# Designing an antibody Fv against y4dJ

The target is y4dJ, an uncharacterized HTH-type transcriptional regulator from Sinorhizobium fredii.

Target sequence: MDMRKLVGSNFARLRREKGLTQEEVEARSGFSQQYLSSLERGRRNPTVITLYELAQALGVSHVELVTPTDETPFGTR

Starting Fv, with its heavy chain (HC) and light chain (LC) each numbered sequentially: VH: QVQLQESGPGLVKPSQTLSLTCSFSGFSLSTFIYNAGWIRQPSGKGLEWLAYIGIKDRTRYNPSLKSRLTISKDTSKNQVSLKITSVTAADTAVYFCARIRNGYFDYWGQGTLVTVSS VL: DIQMTQSTSSLSASVGDRVTITCRASQRINNFLAWYQQKPGKAVKLLIYYANKLQSGVPSRFSGSGSGTDYTLTISSLQQEDFATYFCQQLLSTPFTFGQGTKLEIK

Backbone model:
């Protein structure tokens, strides 16, 4: 399990469930769209503190960002 | 018990700098899950968000006052401060500090009145 | 800036009434909305967050609903201690603007 891809995938899913664009997350939180895009592609390794801040940007618990989900894009298990 | 207490000058003359302090008890600002912010309310008017300060001292300001506002945090004193430069009568208001958790203002102080008058 | 409008500035009601207070945003705010209670000389109290989630310690007679631009705070059976001013706030983007407030008075 790649934790960066897990966090990035969860962030993208939760952001979309909240109806937020990356631009709106930037306006809400100050995280740049470039950073958010890299994060969602699994190219960022946020600190624990940054992970919490990312969760606050979406209004979710940081636990949700690190929780594996049964949903996968390729239909595995 | 989470408690927030604003402290301010009461009276400030026009063109001076207004300085406010919020003291927190019942939790620590060094705990990373808590942010803080300031809101004001002119007499008989609505609430106006002014600023917040978060983890790594990241700040956001109301754009209408941005050049006049400075928010800062002193975790050793468990305090957050707000400065407003070049005040006018329009800055007369009750000033509230508030704690922010999960993006929402979950605890507020009772407010402190600041009057700008010559 | 997103403007928040509470079209009713004052509302009279009696203990036991069901009361509804509305709030409209100038654009979609995706449920990033809070409701607050303010009484003179007291700390403002968070009631509802994320449009419909009840804050810990708040009585269950308070509820929130709505989506998009239109949001509602409901008090199902008004109590003596509920006479106060109620504000909505959007938390989608800065500046985090408030509605003008609705004062709930004893009839």
């Amino acid at each position: 399990m790649d934790m960066r891809k897990l966090v990035g995938s969860n962030f993208a899913r939760l952001r979309r469930e909240k109806g937020l664009t990356q631009e709106e997350v930037e306006a809400r939180s100050g995280f740049s769209q470039q950073y958010l895009s890299s994060l969602e592609r699994g190219r960022r390794n946020p600190t624990v503190i940054t992970l919490y801040e990312l969760a606050q940007a979406l209004g979710v618990s940081h636990v949700e960002l690190v929780t594996p989900t049964d949903e996968t894009p390729f239909g595995t298990r | 018990q989470v408690q927030l207490q604003e402290s301010g000058p009461g009276l400030v003359k026009p063109s001076q700098t207004l300085s406010l302090t919020c003291s927190f008890s019942g939790f620590s600002l060094s705990t990373f899950i808590y942010n803080a912010g300031w809101i004001r309310q002119p007499s008989g008017k609505g609430l106006e968000w002014l600023a917040y300060i978060g983890i790594k001292d990241r700040t956001r300001y109301n754009p209408s006052l941005k050049s006049r506002l400075t928010i800062s945090k002193d975790t050793s004193k468990n305090q957050v401060s707000l400065k407003i430069t070049s005040v006018t009568a329009a800055d007369t208001a009750v000033y509230f500090c508030a704690r922010i958790r999960n993006g929402y203002f979950d605890y507020w102080g009772q407010g402190t009145l600041v009057t700008v008058s010559s | 800036d997103i403007q928040m409008t509470q079209s009713t500035s004052s509302l009279s009601a009696s203990v036991g009434d069901r009361v509804t207070i509305t709030c409209r945003a100038s654009q979609r705010i995706n449920n990033f909305l809070a409701w607050y209670q303010q009484k003179p000389g007291k700390a403002v109290k968070l009631l509802i967050y994320y449009a419909n989630k009840l804050q810990s310690g708040v009585p269950s007679r308070f509820s929130g609903s709505g989506s998009g631009t239109d949001y509602t705070l409901t008090i199902s059976s008004l109590q003596q201690e509920d006479f106060a001013t109620y504000f909505c706030q959007q938390l989608l983007s800065t500046p985090f603007t408030f509605g003008q407030g609705t004062k709930l008075e004893i009839k």

All structures and binding effects described here are computed predictions rather than measurements.

1. What do HC N102P and LC S93Y do to the starting design, our first template, whose contacts cannot be modelled reliably? This variant is expected to be a weaker binder. Its placement on the target is also uncertain, so contacts cannot explain the loss. Neither mutation is kept.

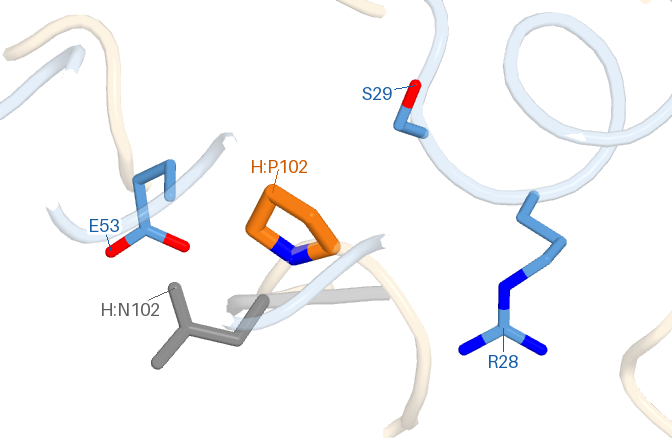
HC N102P near target R28, S29 and E53, with the template overlaid on the variant's pose; the old side chain is gray, the new one orange and target residues blue. The close-ups each come from a single predicted structure, whose polar contacts are dashed; only those that persist from model to model count as bonds in the text.

2. How does the same template respond to HC F32Y, which adds a hydroxyl, and HC R58A, which removes a positive charge? Expected affinity is about the same. No dependable binding geometry emerges, and the template stays.

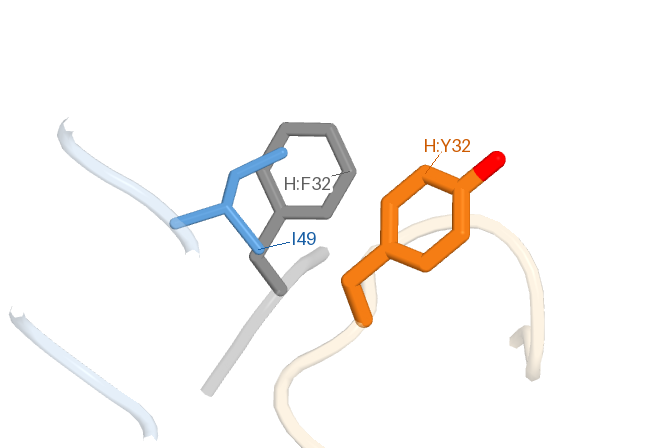
HC F32Y beside target I49.

3. What if two isoleucines with unknown contacts are replaced, through HC I33P and HC I55S? The pair is expected to leave affinity roughly unchanged and is not adopted. There is still no trustworthy interface to interpret.

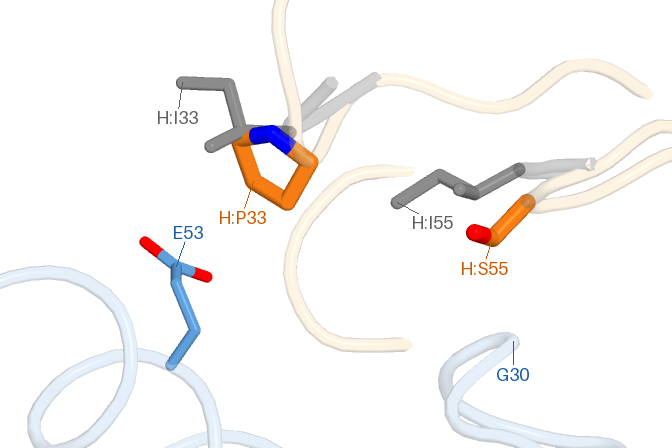
HC I55S and HC I33P with target G30 and E53, the template overlaid on the variant's pose.

4. Does affinity shift with HC I55Y and HC R60K, both at CDR-H2 positions with no established partners? Together they are expected to reduce it, and they are set aside. The complex remains too uncertain to show why.

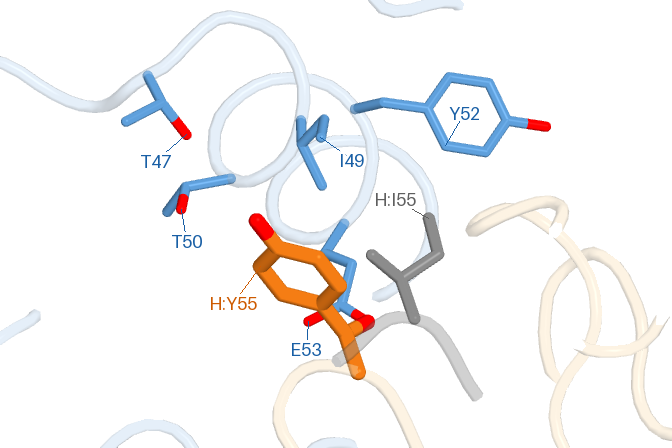
HC I55Y among target I49, Y52 and E53.

5. What happens when HC I55Y is paired with LC L92M, where the leucine's contacts are likewise unknown? The variant is expected to be a stronger binder and becomes the template. A credible pose now appears, with HC Y55 against target I49 and E53, and LC M92 against target L20 and E24. The broad ring and flexible methionine may anchor the Fv on separate patches, though neither can be credited alone.

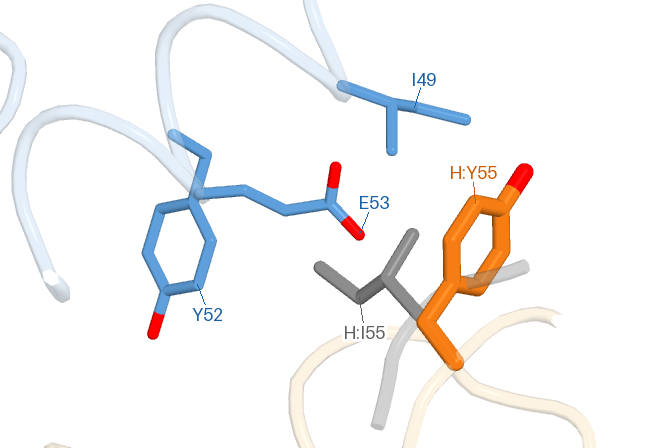
HC I55Y with target I49, Y52 and E53.

6. HC R58 forms a salt bridge with target E53, and LC M92 touches target L20 and E24. What follows from HC R58K with LC M92W? A much weaker binder is expected, so the template stands. The pose is no longer reliable. Since lysine preserves the charge, one plausible cause is that tryptophan is too bulky for the methionine's site.

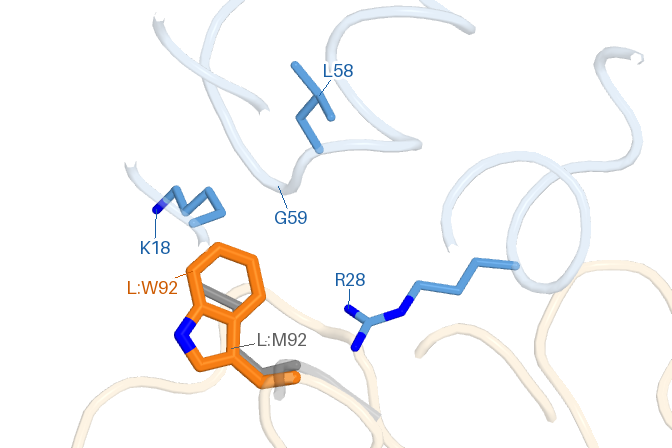
LC M92W near target K18, R28 and L58, with the template superimposed on the variant's pose.

7. How do LC M92L and LC S93P fare, given that the methionine meets target L20 and E24 while the serine only grazes target A27? The variant is expected to be a comparable binder and is not carried forward. LC L92 keeps the target L20 contact, and LC P93 rests against target A27. Elsewhere, HC I33 and HC R60 gain hydrogen bonds while HC Y55 and HC N102 lose some packing. Leucine appears to be an adequate hydrophobic substitute, at least beside proline.

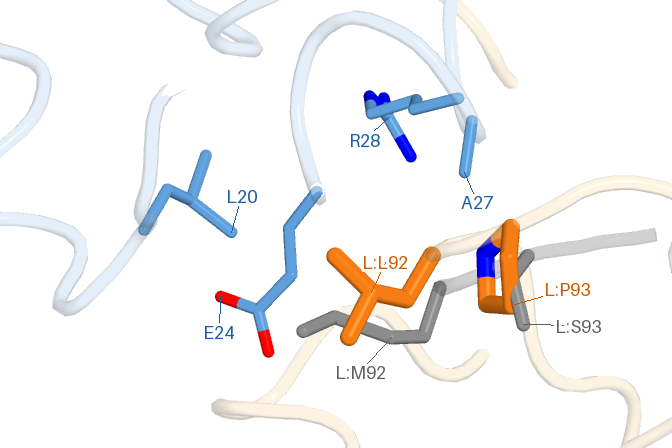
LC M92L and LC S93P with target L20, E24, A27 and R28.

8. HC I33 leans on target Y52, while HC N102 hydrogen-bonds to that tyrosine and contacts target Q56. What is the effect of HC I33P with HC N102P? The mutations are expected to reduce affinity and are dropped. No clear pose remains. HC N102P also appears in variant 1, hinting that CDR-H3 tolerates proline's restricted backbone poorly here.

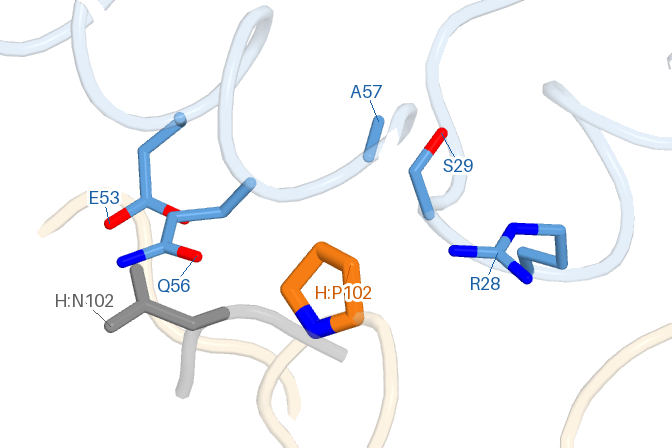
HC N102P near target E53, Q56 and A57, with the template laid over the variant's pose.

9. LC R28 makes a salt bridge to target E24 and a hydrogen bond to the target G19 backbone, while LC T94 brushes target A27. What comes of LC R28N with LC T94Y? This is expected to be a weaker binder, leaving the template in place. Its contacts are uncertain. The shorter, neutral asparagine cannot form the salt bridge, which may account for the loss, although the added tyrosine could contribute.

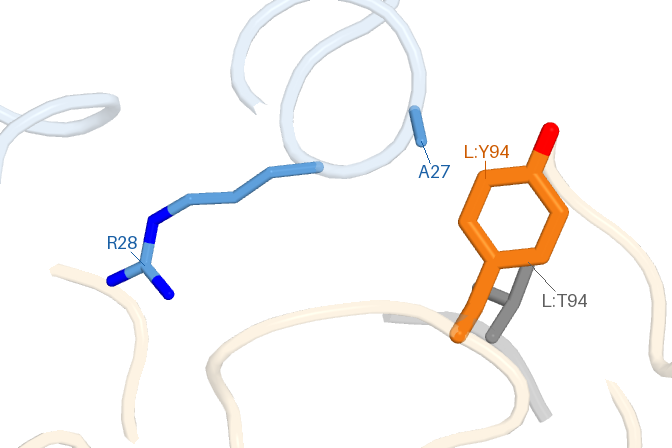
LC T94Y beside target A27 and R28.

10. What about HC R58Y and HC N102T, which replace the arginine paired with target E53 and the asparagine touching target Y52 and Q56? Little change in affinity is expected, and the template is retained. HC Y58 lies against target S29 and hydrogen-bonds to the backbone of target S29 and G30, while HC T102 makes a backbone hydrogen bond to target Q56. Other HC contacts rearrange too. The gains may offset the losses, and neither original side chain seems essential.

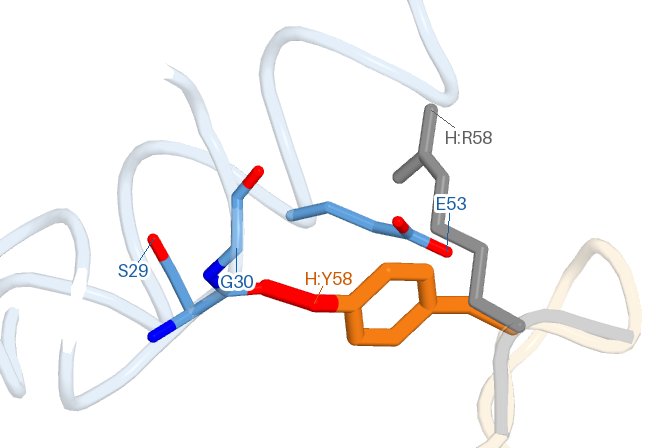
HC R58Y with target S29, G30 and E53, the template overlaid on the variant's pose.

11. With HC N102 touching target Y52 and Q56, and LC M92 touching target L20 and E24, how do HC N102P and LC M92L perform? They are expected to reduce affinity and are not kept. The Fv can no longer be placed with confidence. Leucine is tolerated in variant 7 and threonine in variant 10, so suspicion falls on proline's rigidity or its missing backbone NH.

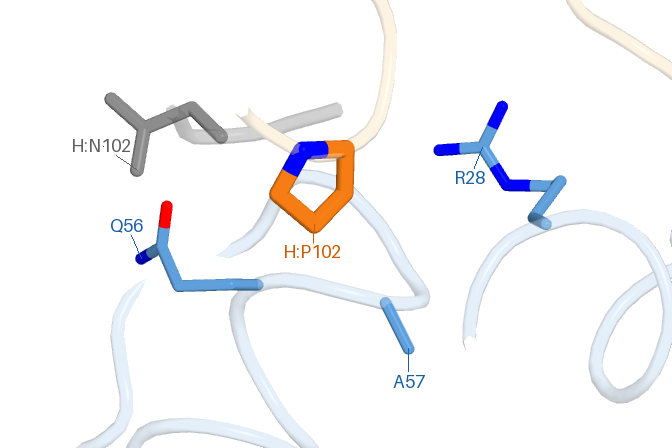
HC N102P near target R28, Q56 and A57, with the template superimposed on the variant's pose.

12. HC Y55 covers target I49 and E53, and LC F32 sits among target L20, R28 and L58. What do HC Y55R and LC F32Q bring? They are expected to reduce affinity sharply, and the template stays. The model yields no dependable pose. Both mutations swap a ring for a flexible polar side chain beside hydrophobic target residues, so lost packing is a likely cause, though their shares cannot be separated.

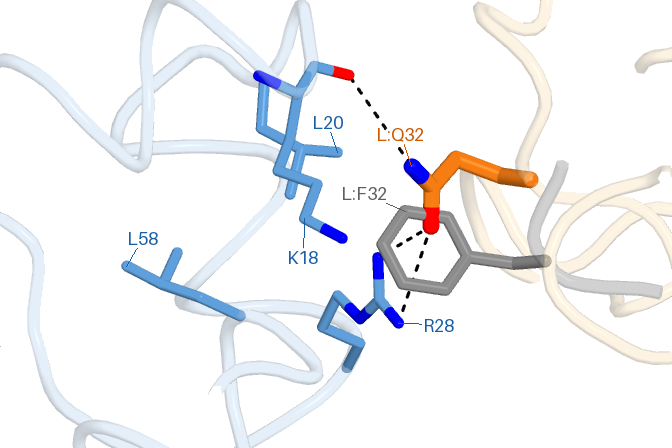
LC F32Q among target K18, L20, R28 and L58.

13. LC R28 engages target G19 and E24, next to where LC M92 meets target L20 and E24. How does the combination of LC R28L and LC M92E compare? It is expected to be a far weaker binder and is discarded. New contacts cannot be assigned, but charge offers an explanation: target E24 would lose a positive partner and gain a negative neighbor, one also poorly suited to target L20.

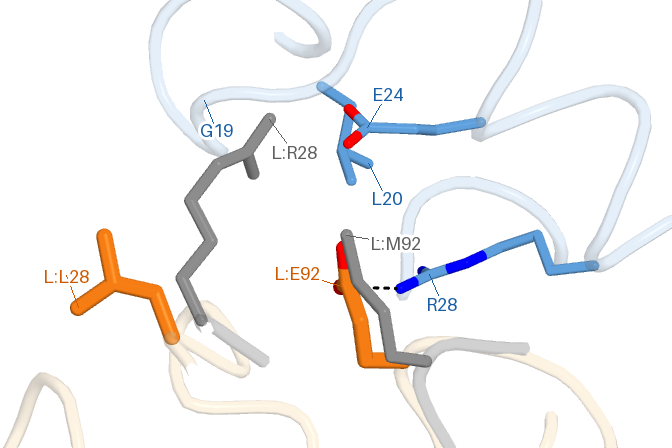
LC M92E and LC R28L with target G19, L20, E24 and R28.

14. HC N35 has no consistent target contact, and LC S93 only skims target A27. What results from HC N35D with LC S93Y? The pair is expected to enhance affinity greatly, making this variant the template. The pose shifts, with LC Y93 lying against target A27 and R28 and HC D35 just reaching target Q56. LC M92 gains a backbone hydrogen bond to target R28 but leaves target E24. HC N102 loses its packing with target Q56, and LC Y50 its hydrogen bond to target K18. The tyrosine's larger surface plausibly helps, but its effect is not isolated, and in variant 1 any benefit may be masked by HC N102P or the different template.

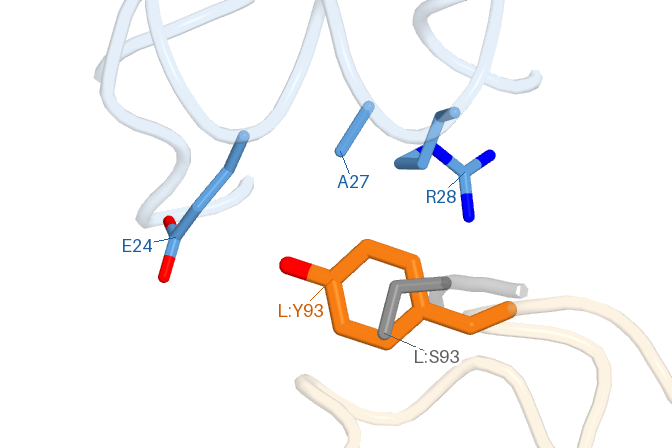
LC S93Y with target E24, A27 and R28.

15. HC I33 now holds target Y52 through both packing and a backbone hydrogen bond, while HC G103 has no regular partner. What do HC I33P and HC G103N change? The variant is expected to be a stronger binder, and both mutations are kept. HC P33 preserves both interactions, and HC N103 hydrogen-bonds to the target Q56 backbone. HC Y55 gains contact with target Y52 as HC F32 loses it, HC K56 reaches target I49, and HC R58 bonds to the target S29 backbone. Asparagine's new bond may drive the gain, though proline could help by shaping CDR-H1.

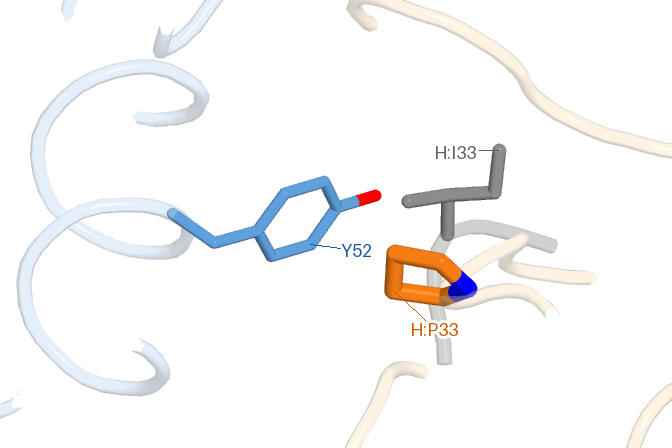
HC I33P beside target Y52.

Variant 15 is the best design overall, carrying HC I33P, N35D, I55Y and G103N with LC L92M and S93Y. It is expected to be a much stronger binder than the starting Fv, and its interface is modelled with moderate confidence.

Final sequence: VH: QVQLQESGPGLVKPSQTLSLTCSFSGFSLSTFPYDAGWIRQPSGKGLEWLAYIGYKDRTRYNPSLKSRLTISKDTSKNQVSLKITSVTAADTAVYFCARIRNNYFDYWGQGTLVTVSS VL: DIQMTQSTSSLSASVGDRVTITCRASQRINNFLAWYQQKPGKAVKLLIYYANKLQSGVPSRFSGSGSGTDYTLTISSLQQEDFATYFCQQLMYTPFTFGQGTKLEIK

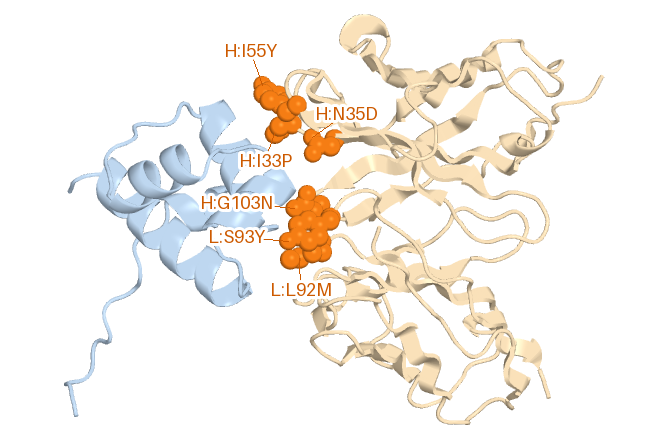
The whole final complex, with the target pale blue, the binder pale orange and side chains that differ from the start as orange spheres.

Against this target, the predictions favor aromatic and hydrophobic side chains on two patches. On one, HC P33 and HC Y55, helped by HC K56, cover target I49 and Y52. On the other, rings at LC 32 and LC 93 and a medium-sized hydrophobic residue at LC 92 cover target L20, A27, R28 and L58.

Around these patches, they favor a positive LC R28 opposite target E24, along with polar side chains that reach the target's backbone: LC N30 to target K18 and G19, HC R58 to target S29, HC R60 to target R28, and HC N103 to target Q56. The backbones of LC L91 and LC M92 also hydrogen-bond to target R28.

The predictions argue against proline at HC 102, a very bulky or acidic residue at LC 92, removing the charge at LC 28, and trading the rings at HC 55 and LC 32 for flexible polar side chains. Because every variant changes two positions, each of these preferences remains an inference.